Biochemist: Which surface does this nanobody cover? The target is 2-amino-4-hydroxy-6-hydroxymethyldihydropteridine pyrophosphokinase from Porphyromonas.

Target: MNTHHHIVISIGSNYAAETNIPAAMRLLRDSYPTIRFSKPIENAPIDFPYPSGLFTNLTAHFYSSENREEVGRKLKGIELQLGRTYTKPFDGRVAIDLDLIVWNNTILKNVDYSRPYIQSGLQELRINIQTQLNMTKESRSETFFHNKPNNWNCAQAVQKGFQDLTGMTDEAIEEEYRSKGGGRAEGGLCGALYSANRILESKGLQPVSQEFQAHAGGITCRELKGELKFPCNNCVRLAEELVEQRLSESQTID

Starting binder: QVQLVESGGGLVQAGGSLRLSCAASGYSISSYDMGWFRQAPGKEREGVAAMSKDDGSTLYADSVKGRFTISRDKGKNTVYLQMDSLKPEDTATYYCAAALEWKPSSSDNHWGQGTQVTVSS

Folding the sequences together gives this model.
Amino acid sequence: MNTHHHIVISIGSNYAAETNIPAAMRLLRDSYPTIRFSKPIENAPIDFPYPSGLFTNLTAHFYSSENREEVGRKLKGIELQLGRTYTKPFDGRVAIDLDLIVWNNTILKNVDYSRPYIQSGLQELRINIQTQLNMTKESRSETFFHNKPNNWNCAQAVQKGFQDLTGMTDEAIEEEYRSKGGGRAEGGLCGALYSANRILESKGLQPVSQEFQAHAGGITCRELKGELKFPCNNCVRLAEELVEQRLSESQTID
Amino acid sequence: QVQLVESGGGLVQAGGSLRLSCAASGYSISSYDMGWFRQAPGKEREGVAAMSKDDGSTLYADSVKGRFTISRDKGKNTVYLQMDSLKPEDTATYYCAAALEWKPSSSDNHWGQGTQVTVSS
Repeated sequence: MNTHHHIVISIGSNYAAETNIPAAMRLLRDSYPTIRFSKPIENAPIDFPYPSGLFTNLTAHFYSSENREEVGRKLKGIELQLGRTYTKPFDGRVAIDLDLIVWNNTILKNVDYSRPYIQSGLQELRINIQTQLNMTKESRSETFFHNKPNNWNCAQAVQKGFQDLTGMTDEAIEEEYRSKGGGRAEGGLCGALYSANRILESKGLQPVSQEFQAHAGGITCRELKGELKFPCNNCVRLAEELVEQRLSESQTID
Repeated sequence: QVQLVESGGGLVQAGGSLRLSCAASGYSISSYDMGWFRQAPGKEREGVAAMSKDDGSTLYADSVKGRFTISRDKGKNTVYLQMDSLKPEDTATYYCAAALEWKPSSSDNHWGQGTQVTVSS
């Protein structure tokens, strides 16, 4: 089963942060290519019993098909790798601290979630936890993305995933949406998002560009692929989930 | 079901002594780093003393070093804070805390309800 989870973590250091934060970020990028980071900020330690200078803290989010225990073990592994060279028992040095804060729509650690540096990071990254996305189920649209024989792009994959709803033929998808991938949609918009908005428009529903930006950090291919390194298959999954969410909301209105 | 209950607070004259106790239930104190924190009115909570689960090593805030001693009794599952040579600035609510690991971003710590210590001049 290809289930994707949306994960928010905190990252902190009070020891050699100029070295340890960048090292943690590299290891996190290697493990989680979709990860995006807020800007680091400094703050006084909170509920920390050791003598300590300022902490450097930041927030990050990413997507993974791993379960919570697997993600936790990998984060712990990164901590141990970076901290093992500096191990001094009970001295308060924190080379790196990686902690799970939010898992999909669930806040795991309410006190930590409420801390100002976490909230500032969430706002910077445009993360809206109140958007209750279900990334745990298999994505129909993603199964068409770059799959044989059609090799459909992200815009076409989303249209194909909702074909039963829209009634659009494969021929129409090929003709009308081939040119909407790779940043060629109006304004450079992500092709998956473009198709999501067109599907919703055909049903008289509001677009999801704002929600997409809140989760992905951008709405154009330049932003997503070029700057953020946000994978296109995750764009397809996110677009599909947002359409399904909006459709579900409209059914309860009637 | 981890619970921590502090006791032993009260009113004491400057130069006096008190011993705080922190009775733990639902777990063994040997499995956690144990710490004492305090919060004076209008101030942020600060660390006072802590003890490592691994080897019993201790640390203290500079303001209490030499005057306060953290200890534990594994048989009673209880952590103590012996406070000697008390000063008016030691007046605060004192909290016991337990952590598997002290982290700046973790809310996994267990806290007691606190006990009041008041040191009169």

Structural biologist: It covers a loop bearing Asp47, Pro49 and Tyr50, strand residues Phe55, Asp97 and Asp99, and the stretch from Lys109 to Arg115. Every structure and outcome here is computed, and nothing is measured. Numbering is sequential along each chain. Mutated residues are the binder's, and their partners the target's.

Biochemist: Take leucine 59 to isoleucine in CDR2, with proline 104 to tyrosine and asparagine 109 to tyrosine in CDR3. Leu59 lies against Tyr50 and Phe90, Pro104 against Phe55 and Asp97, and Asn109 grazes Asp47. Is this a predicted improvement?

Structural biologist: Yes, and it becomes the incumbent. The pose shifts, Ile59 trades Phe90 for Pro51, and Tyr109 still only grazes Asp47. Tyr104 spans Pro45, Phe55, Asn57 and Tyr117, plausibly filling more space, though the mutations share the credit.

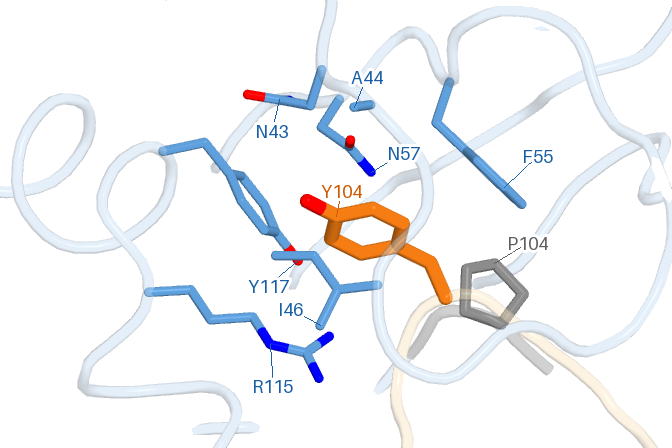
Proline 104 to tyrosine near target Phe55, Asn57 and Tyr117, with the old side chain gray, the new orange and the target blue. Only one of the repeated predictions is pictured each time, with dashes for its possible hydrogen bonds; the text goes by what most predictions agree on, which may be fewer bonds.

Biochemist: Consider serine 57 to valine, tryptophan 102 to glutamate and tyrosine 109 to asparagine. Ser57 in CDR2 has no lasting partner, Trp102 in CDR3 covers Pro49, Tyr50 and Phe90, and Tyr109 brushes Asp47. Should this mutant outperform the incumbent?

Structural biologist: It is predicted to underperform badly, with no reliable pose. A carboxylate probably suits that nonpolar patch poorly.

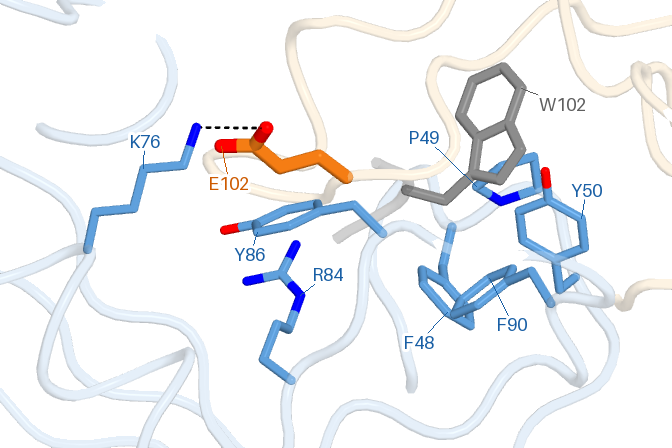
Tryptophan 102 to glutamate beside target Pro49, Tyr50 and Phe90.

Biochemist: Now aspartate 54 to glycine, aspartate 55 to arginine and aspartate 108 to lysine. In CDR2, Asp54 skims Lys88 and Asp55 is unengaged; in CDR3, Asp108 salt-bridges Lys109. Weaker or stronger?

Structural biologist: Much weaker, by prediction, and its placement is uncertain. Removing acids and adding bases near target lysines may cause repulsion.

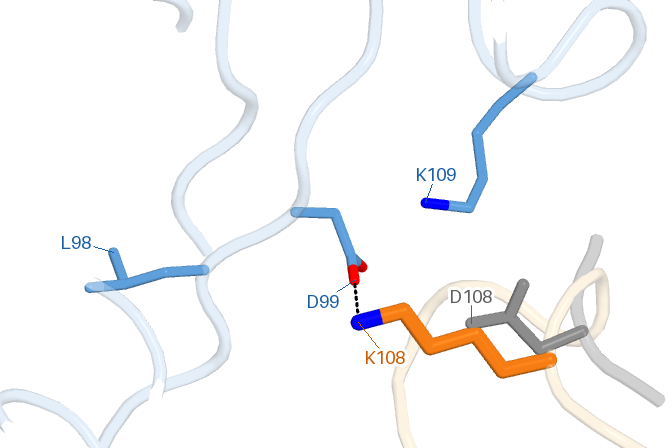
Aspartate 108 to lysine near target Asp99 and Lys109.

Biochemist: In CDR3, take lysine 103 to leucine, tyrosine 104 to arginine and serine 105 to glycine. Lys103 salt-bridges Asp99, Tyr104 lies against Phe55 and Tyr117, and Ser105 hydrogen-bonds Asp112. Is affinity gained or lost?

Structural biologist: Predicted affinity falls. Arg104 pairs with Asp97 but leaves Pro45 and Tyr117, while Leu103 and Gly105 make only glancing contact. The new bridge apparently cannot repay those losses.

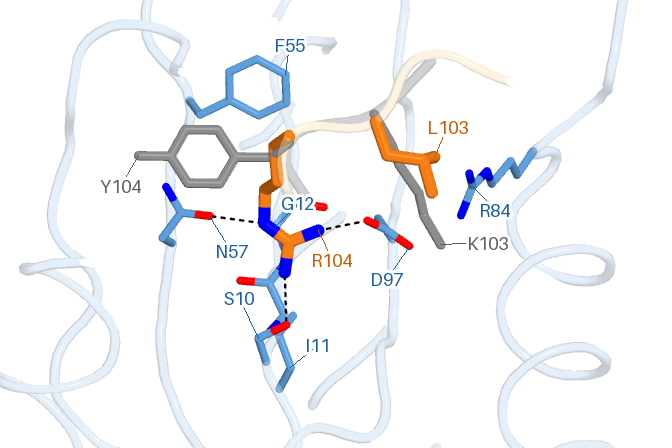
Tyrosine 104 to arginine and lysine 103 to leucine near target Phe55, Asn57 and Asp97.

Biochemist: What about aspartate 54 to tyrosine, serine 107 to glycine and tyrosine 109 to glycine? Ser107 in CDR3 hydrogen-bonds Asp112, while the others lightly touch Lys88 and Asp47. Is this a worse binder?

Structural biologist: Yes, far worse in the model, without a credible pose. The glycines may loosen CDR3, besides removing a bonding hydroxyl.

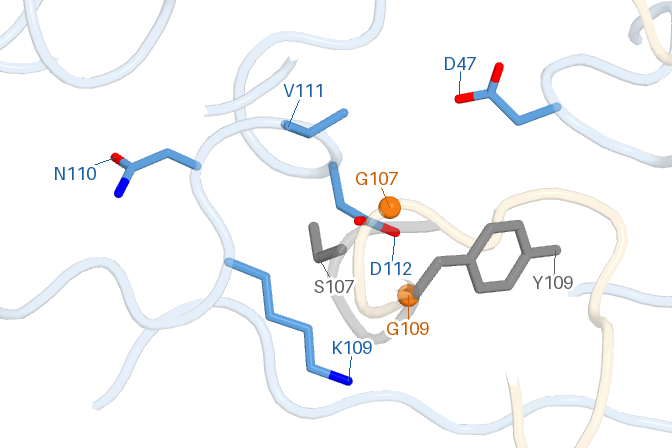
Serine 107 to glycine and tyrosine 109 to glycine near target Asp47 and Asp112.

Biochemist: Take isoleucine 59 to leucine alone. Ile59 rests on Tyr50 and Pro51. Does that improve on the incumbent?

Structural biologist: No, it is a large predicted step backward. The pose shifts and Leu59 returns to Phe90, leaving Pro51. These residues are isomers, so the position of the branch seems to matter.

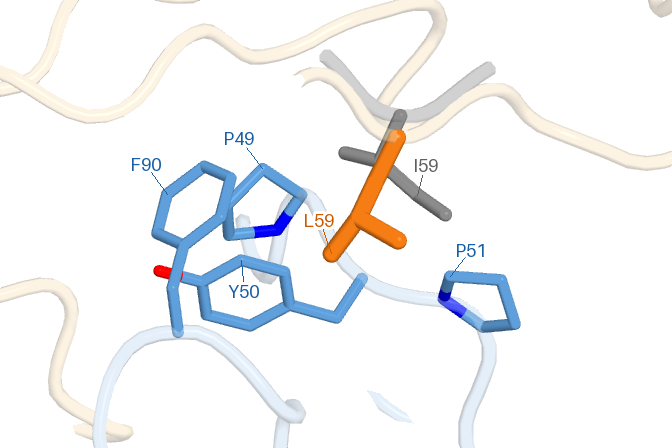
Isoleucine 59 to leucine near target Tyr50, Pro51 and Phe90.

Biochemist: Consider glutamate 101 to threonine with tyrosine 109 to phenylalanine. Glu101 in CDR3 bridges Lys76 and Arg84, though near Asp97; Tyr109 brushes Asp47. Does it outperform?

Structural biologist: It is computed to fall far short, with no trustworthy pose. Losing the acid's charge pairing is a plausible cause.

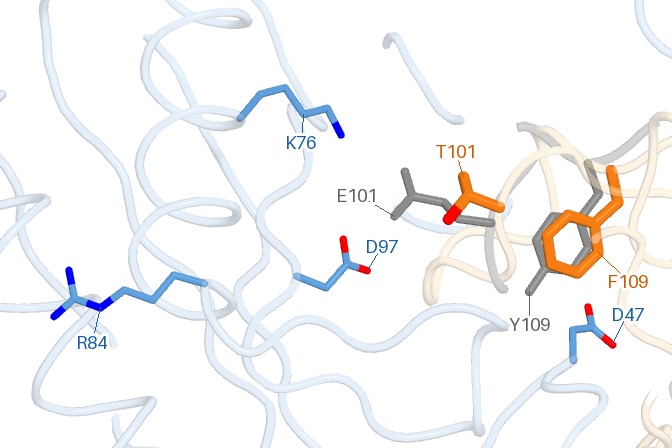
Glutamate 101 to threonine and tyrosine 109 to phenylalanine near target Lys76, Arg84 and Asp47.

Biochemist: Now lysine 103 to asparagine and serine 106 to arginine. Lys103 pairs with Asp99, and Ser106, also in CDR3, hydrogen-bonds Asp47 and Arg115. Weaker or stronger?

Structural biologist: Weaker, the prediction says. In a shifted pose, Asn103 just reaches Asp97, and Arg106 skims Asp112 and Arg115. Neither replaces the lost bonds, which may explain it.

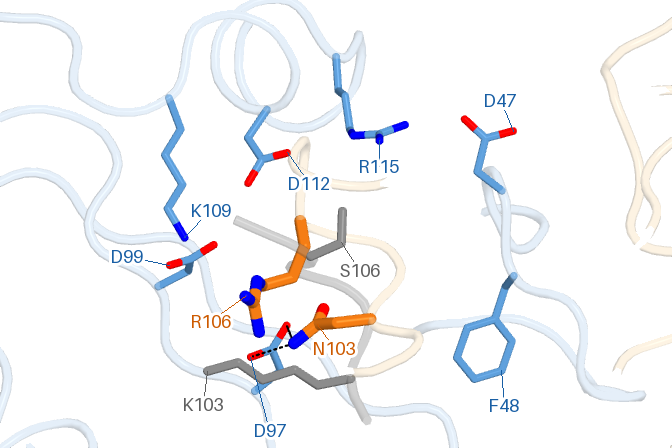
Lysine 103 to asparagine and serine 106 to arginine near target Asp47, Asp99 and Arg115.

Biochemist: And serine 106 to leucine alone, at that same spot between Asp47 and Arg115? Gain or loss?

Structural biologist: A large predicted loss, with no dependable pose. Leucine is bulkier and lacks the hydroxyl, so this charged niche probably favors a small polar residue.

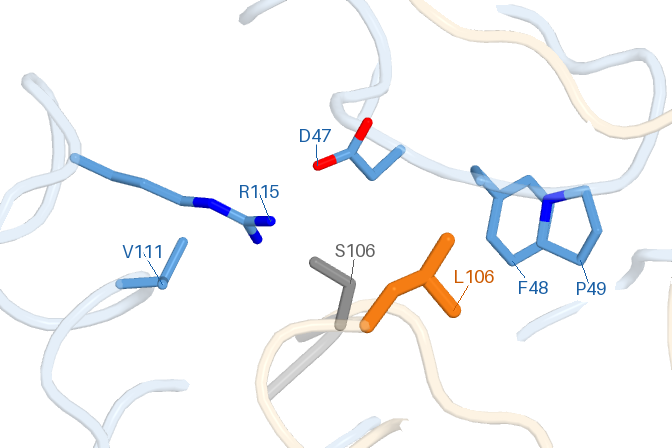
Serine 106 to leucine near target Asp47 and Arg115.

Biochemist: Take tryptophan 102 to leucine and aspartate 108 to serine. Trp102 covers Pro49, Tyr50 and Phe90; Asp108 pairs with Lys109. Is binding worse?

Structural biologist: Much worse, as modelled, and the docking is uncertain. An aromatic face and a salt bridge disappear together, so either could be responsible.

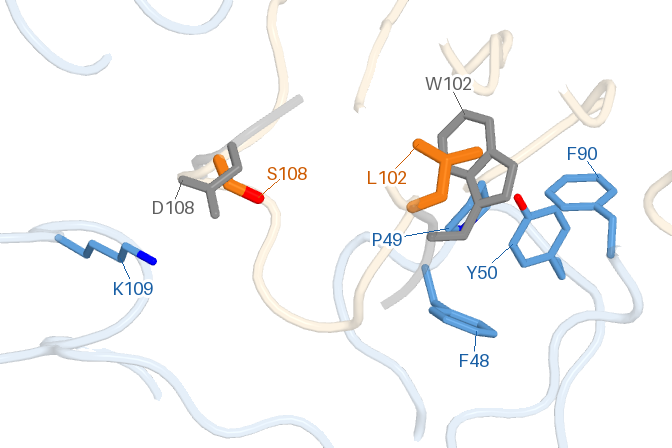
Tryptophan 102 to leucine and aspartate 108 to serine near target Pro49, Tyr50 and Lys109.

Biochemist: Consider tyrosine 104 to tryptophan and aspartate 108 to glutamate. Tyr104 sits among Pro45, Phe55, Asn57 and Tyr117, and Asp108 bridges Lys109. An improvement?

Structural biologist: No, a major predicted setback. Trp104 adds Asn43 and Ile46, and Glu108 keeps the bridge but approaches Asp99. Binder Ser107 also loses its backbone bond to Asp112. Repulsion or crowding may outweigh the extra packing.

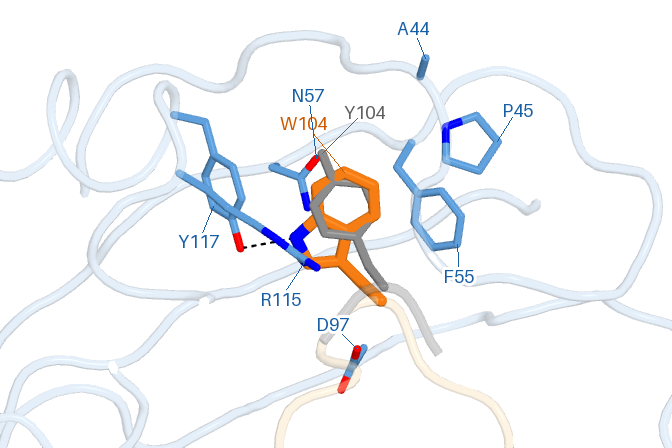
Tyrosine 104 to tryptophan near target Pro45, Phe55 and Tyr117.

Biochemist: What about serine 105 to glycine by itself? Ser105 touches Asp99 and hydrogen-bonds Asp112. Does it beat the incumbent?

Structural biologist: No, it underperforms in the prediction. Gly105 makes backbone bonds to Ile46 and Arg115, but binder Tyr104 and Ser106 lose theirs to Arg115. The serine seems to organize the surrounding hydrogen bonds.

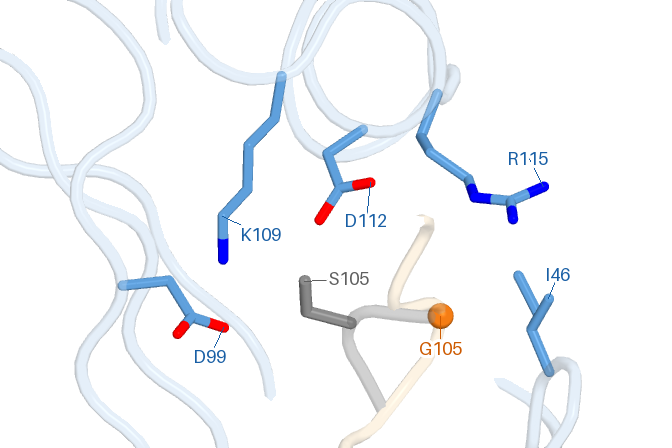
Serine 105 to glycine near target Ile46, Asp112 and Arg115.

Biochemist: Now aspartate 54 to tyrosine, tryptophan 102 to phenylalanine and tyrosine 109 to histidine. Trp102 covers Pro49, Tyr50 and Phe90; the others graze Lys88 and Asp47. Weaker or stronger?

Structural biologist: It is expected to be far weaker. Tyr54 leans on Lys88, His109 still grazes Asp47, and Phe102 leaves Phe90 but keeps Pro49 and Tyr50, adding a backbone bond to Tyr50. These contacts don't explain the drop.

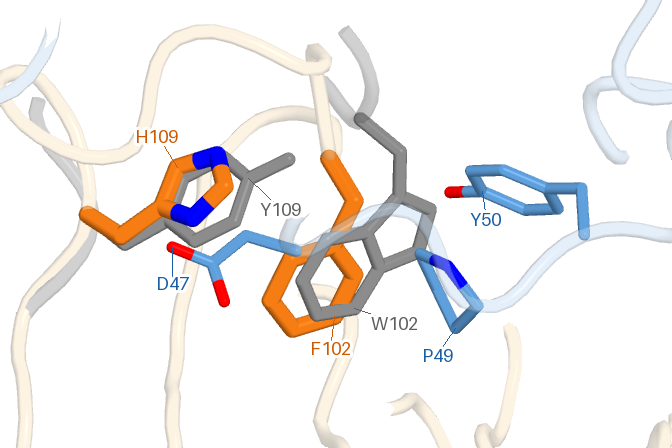
Tryptophan 102 to phenylalanine and tyrosine 109 to histidine near target Asp47, Pro49 and Tyr50.

Biochemist: Take alanine 50 to arginine in CDR2, where the alanine touches Pro49. Does affinity rise or fall?

Structural biologist: Predicted affinity rises, making this the incumbent. Arg50 reaches both Pro49 and Tyr50, so its long chain probably extends the packing. Binder Tyr104 gains a hydrogen bond to Asn57, although Lys103 loses its bridge to Asp99.

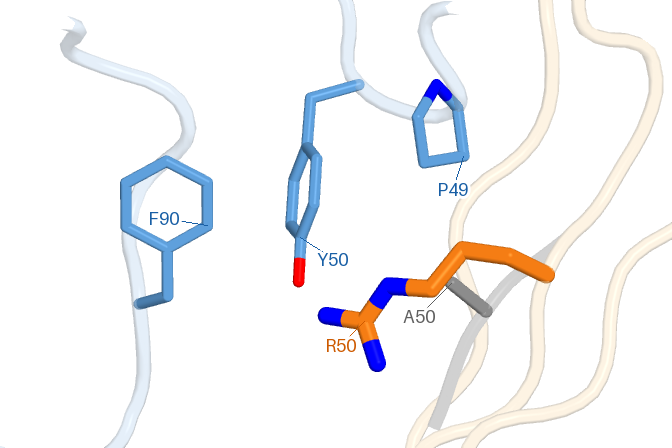
Alanine 50 to arginine near target Pro49, Tyr50 and Phe90.

Biochemist: Consider lysine 53 to aspartate. Lys53 in CDR2 sits near the like charge of Lys88. Is this mutant worse?

Structural biologist: Yes, far worse by computation, even though Asp53 and binder Asp33 both bridge Lys88. The contacts leave that unexplained.

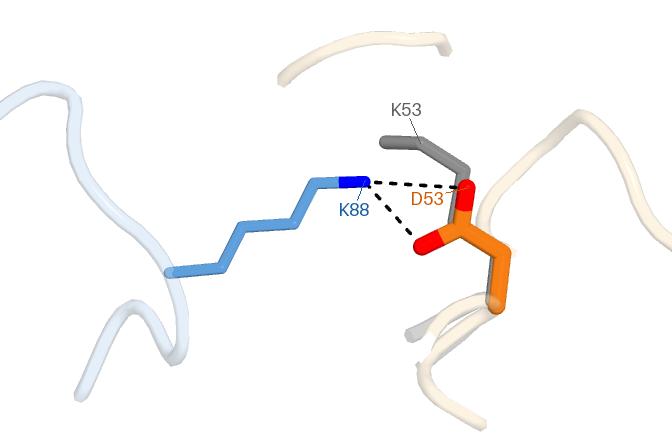
Lysine 53 to aspartate beside target Lys88.

Biochemist: And aspartate 33 to isoleucine, in CDR1? Asp33 has no consistent target partner. Is that an improvement?

Structural biologist: No, predicted binding drops sharply, with no reliable pose. No lost contact accounts for it; perhaps the aspartate supports the binder's own loops.

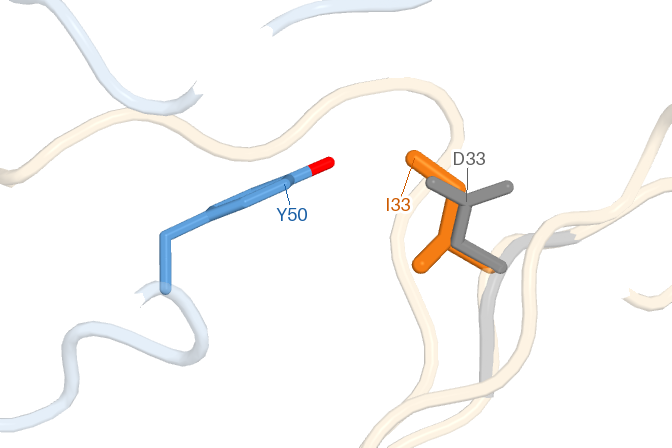
Aspartate 33 to isoleucine near target Tyr50.

Biochemist: Take leucine 100 to lysine with tryptophan 102 to phenylalanine, both in CDR3. Leu100 has no regular partner, and Trp102 now covers Pro49 and Tyr50. Does it outperform the incumbent?

Structural biologist: Yes, it is predicted to, and both mutations are kept. Phe102 holds that packing and adds a backbone bond to Tyr50, while Lys100 stays unengaged. Phe102 also appears in a much poorer mutant, so context seems to matter and neither mutation earns sole credit.

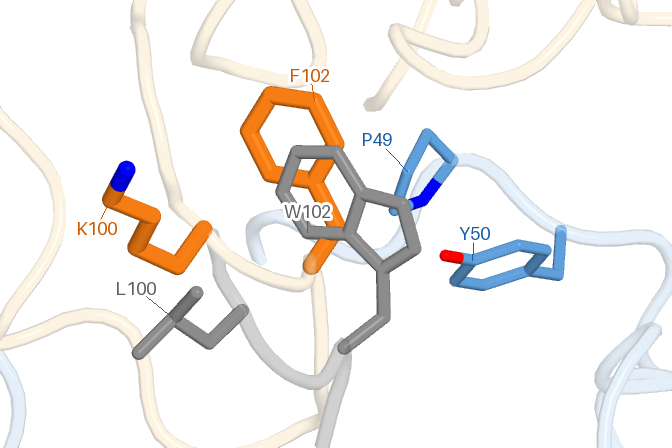
Tryptophan 102 to phenylalanine and leucine 100 to lysine near target Pro49 and Tyr50.

Biochemist: Which design is best overall?

Structural biologist: That one, predicted to bind far better than the start, with a confidently modelled interface. It carries Arg50, Ile59, Lys100, Phe102, Tyr104 and Tyr109.

Final binder: QVQLVESGGGLVQAGGSLRLSCAASGYSISSYDMGWFRQAPGKEREGVARMSKDDGSTIYADSVKGRFTISRDKGKNTVYLQMDSLKPEDTATYYCAAAKEFKYSSSDYHWGQGTQVTVSS

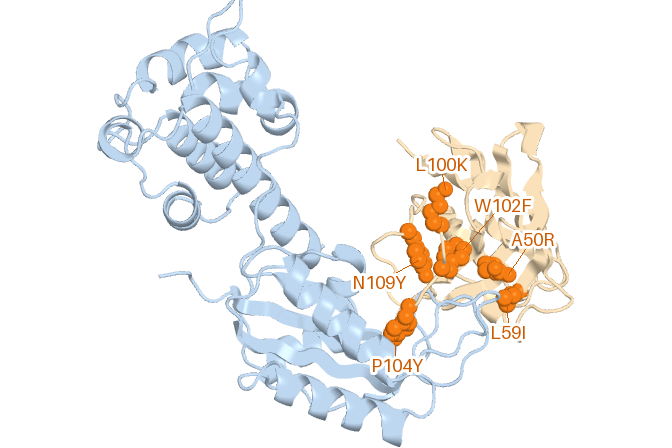
The final complex, with the target pale blue, the binder pale orange and changed side chains as orange spheres.

Biochemist: So what does this target want?

Structural biologist: The predictions favor covering target Pro49 and Tyr50 with arginine at binder position 50, isoleucine at 59 and an aromatic ring at 102. Tyrosine at 104 suits target Phe55 and Asn57, offering both a ring and a hydroxyl. Small serines at 105 to 107 hydrogen-bond to the charged rim of target Asp47, Lys109, Asp112 and Arg115, while framework Phe37, Arg45 and Trp111 enclose target Asp47.

They disfavor leucine at binder position 59, bulk at 106, glycine at 105, and the isolated changes at Asp33 and Lys53. Binder Glu101, Lys103 and Asp108 seem worth keeping too, though they change only alongside other residues. Extra packing or a new salt bridge does not by itself ensure better predicted binding.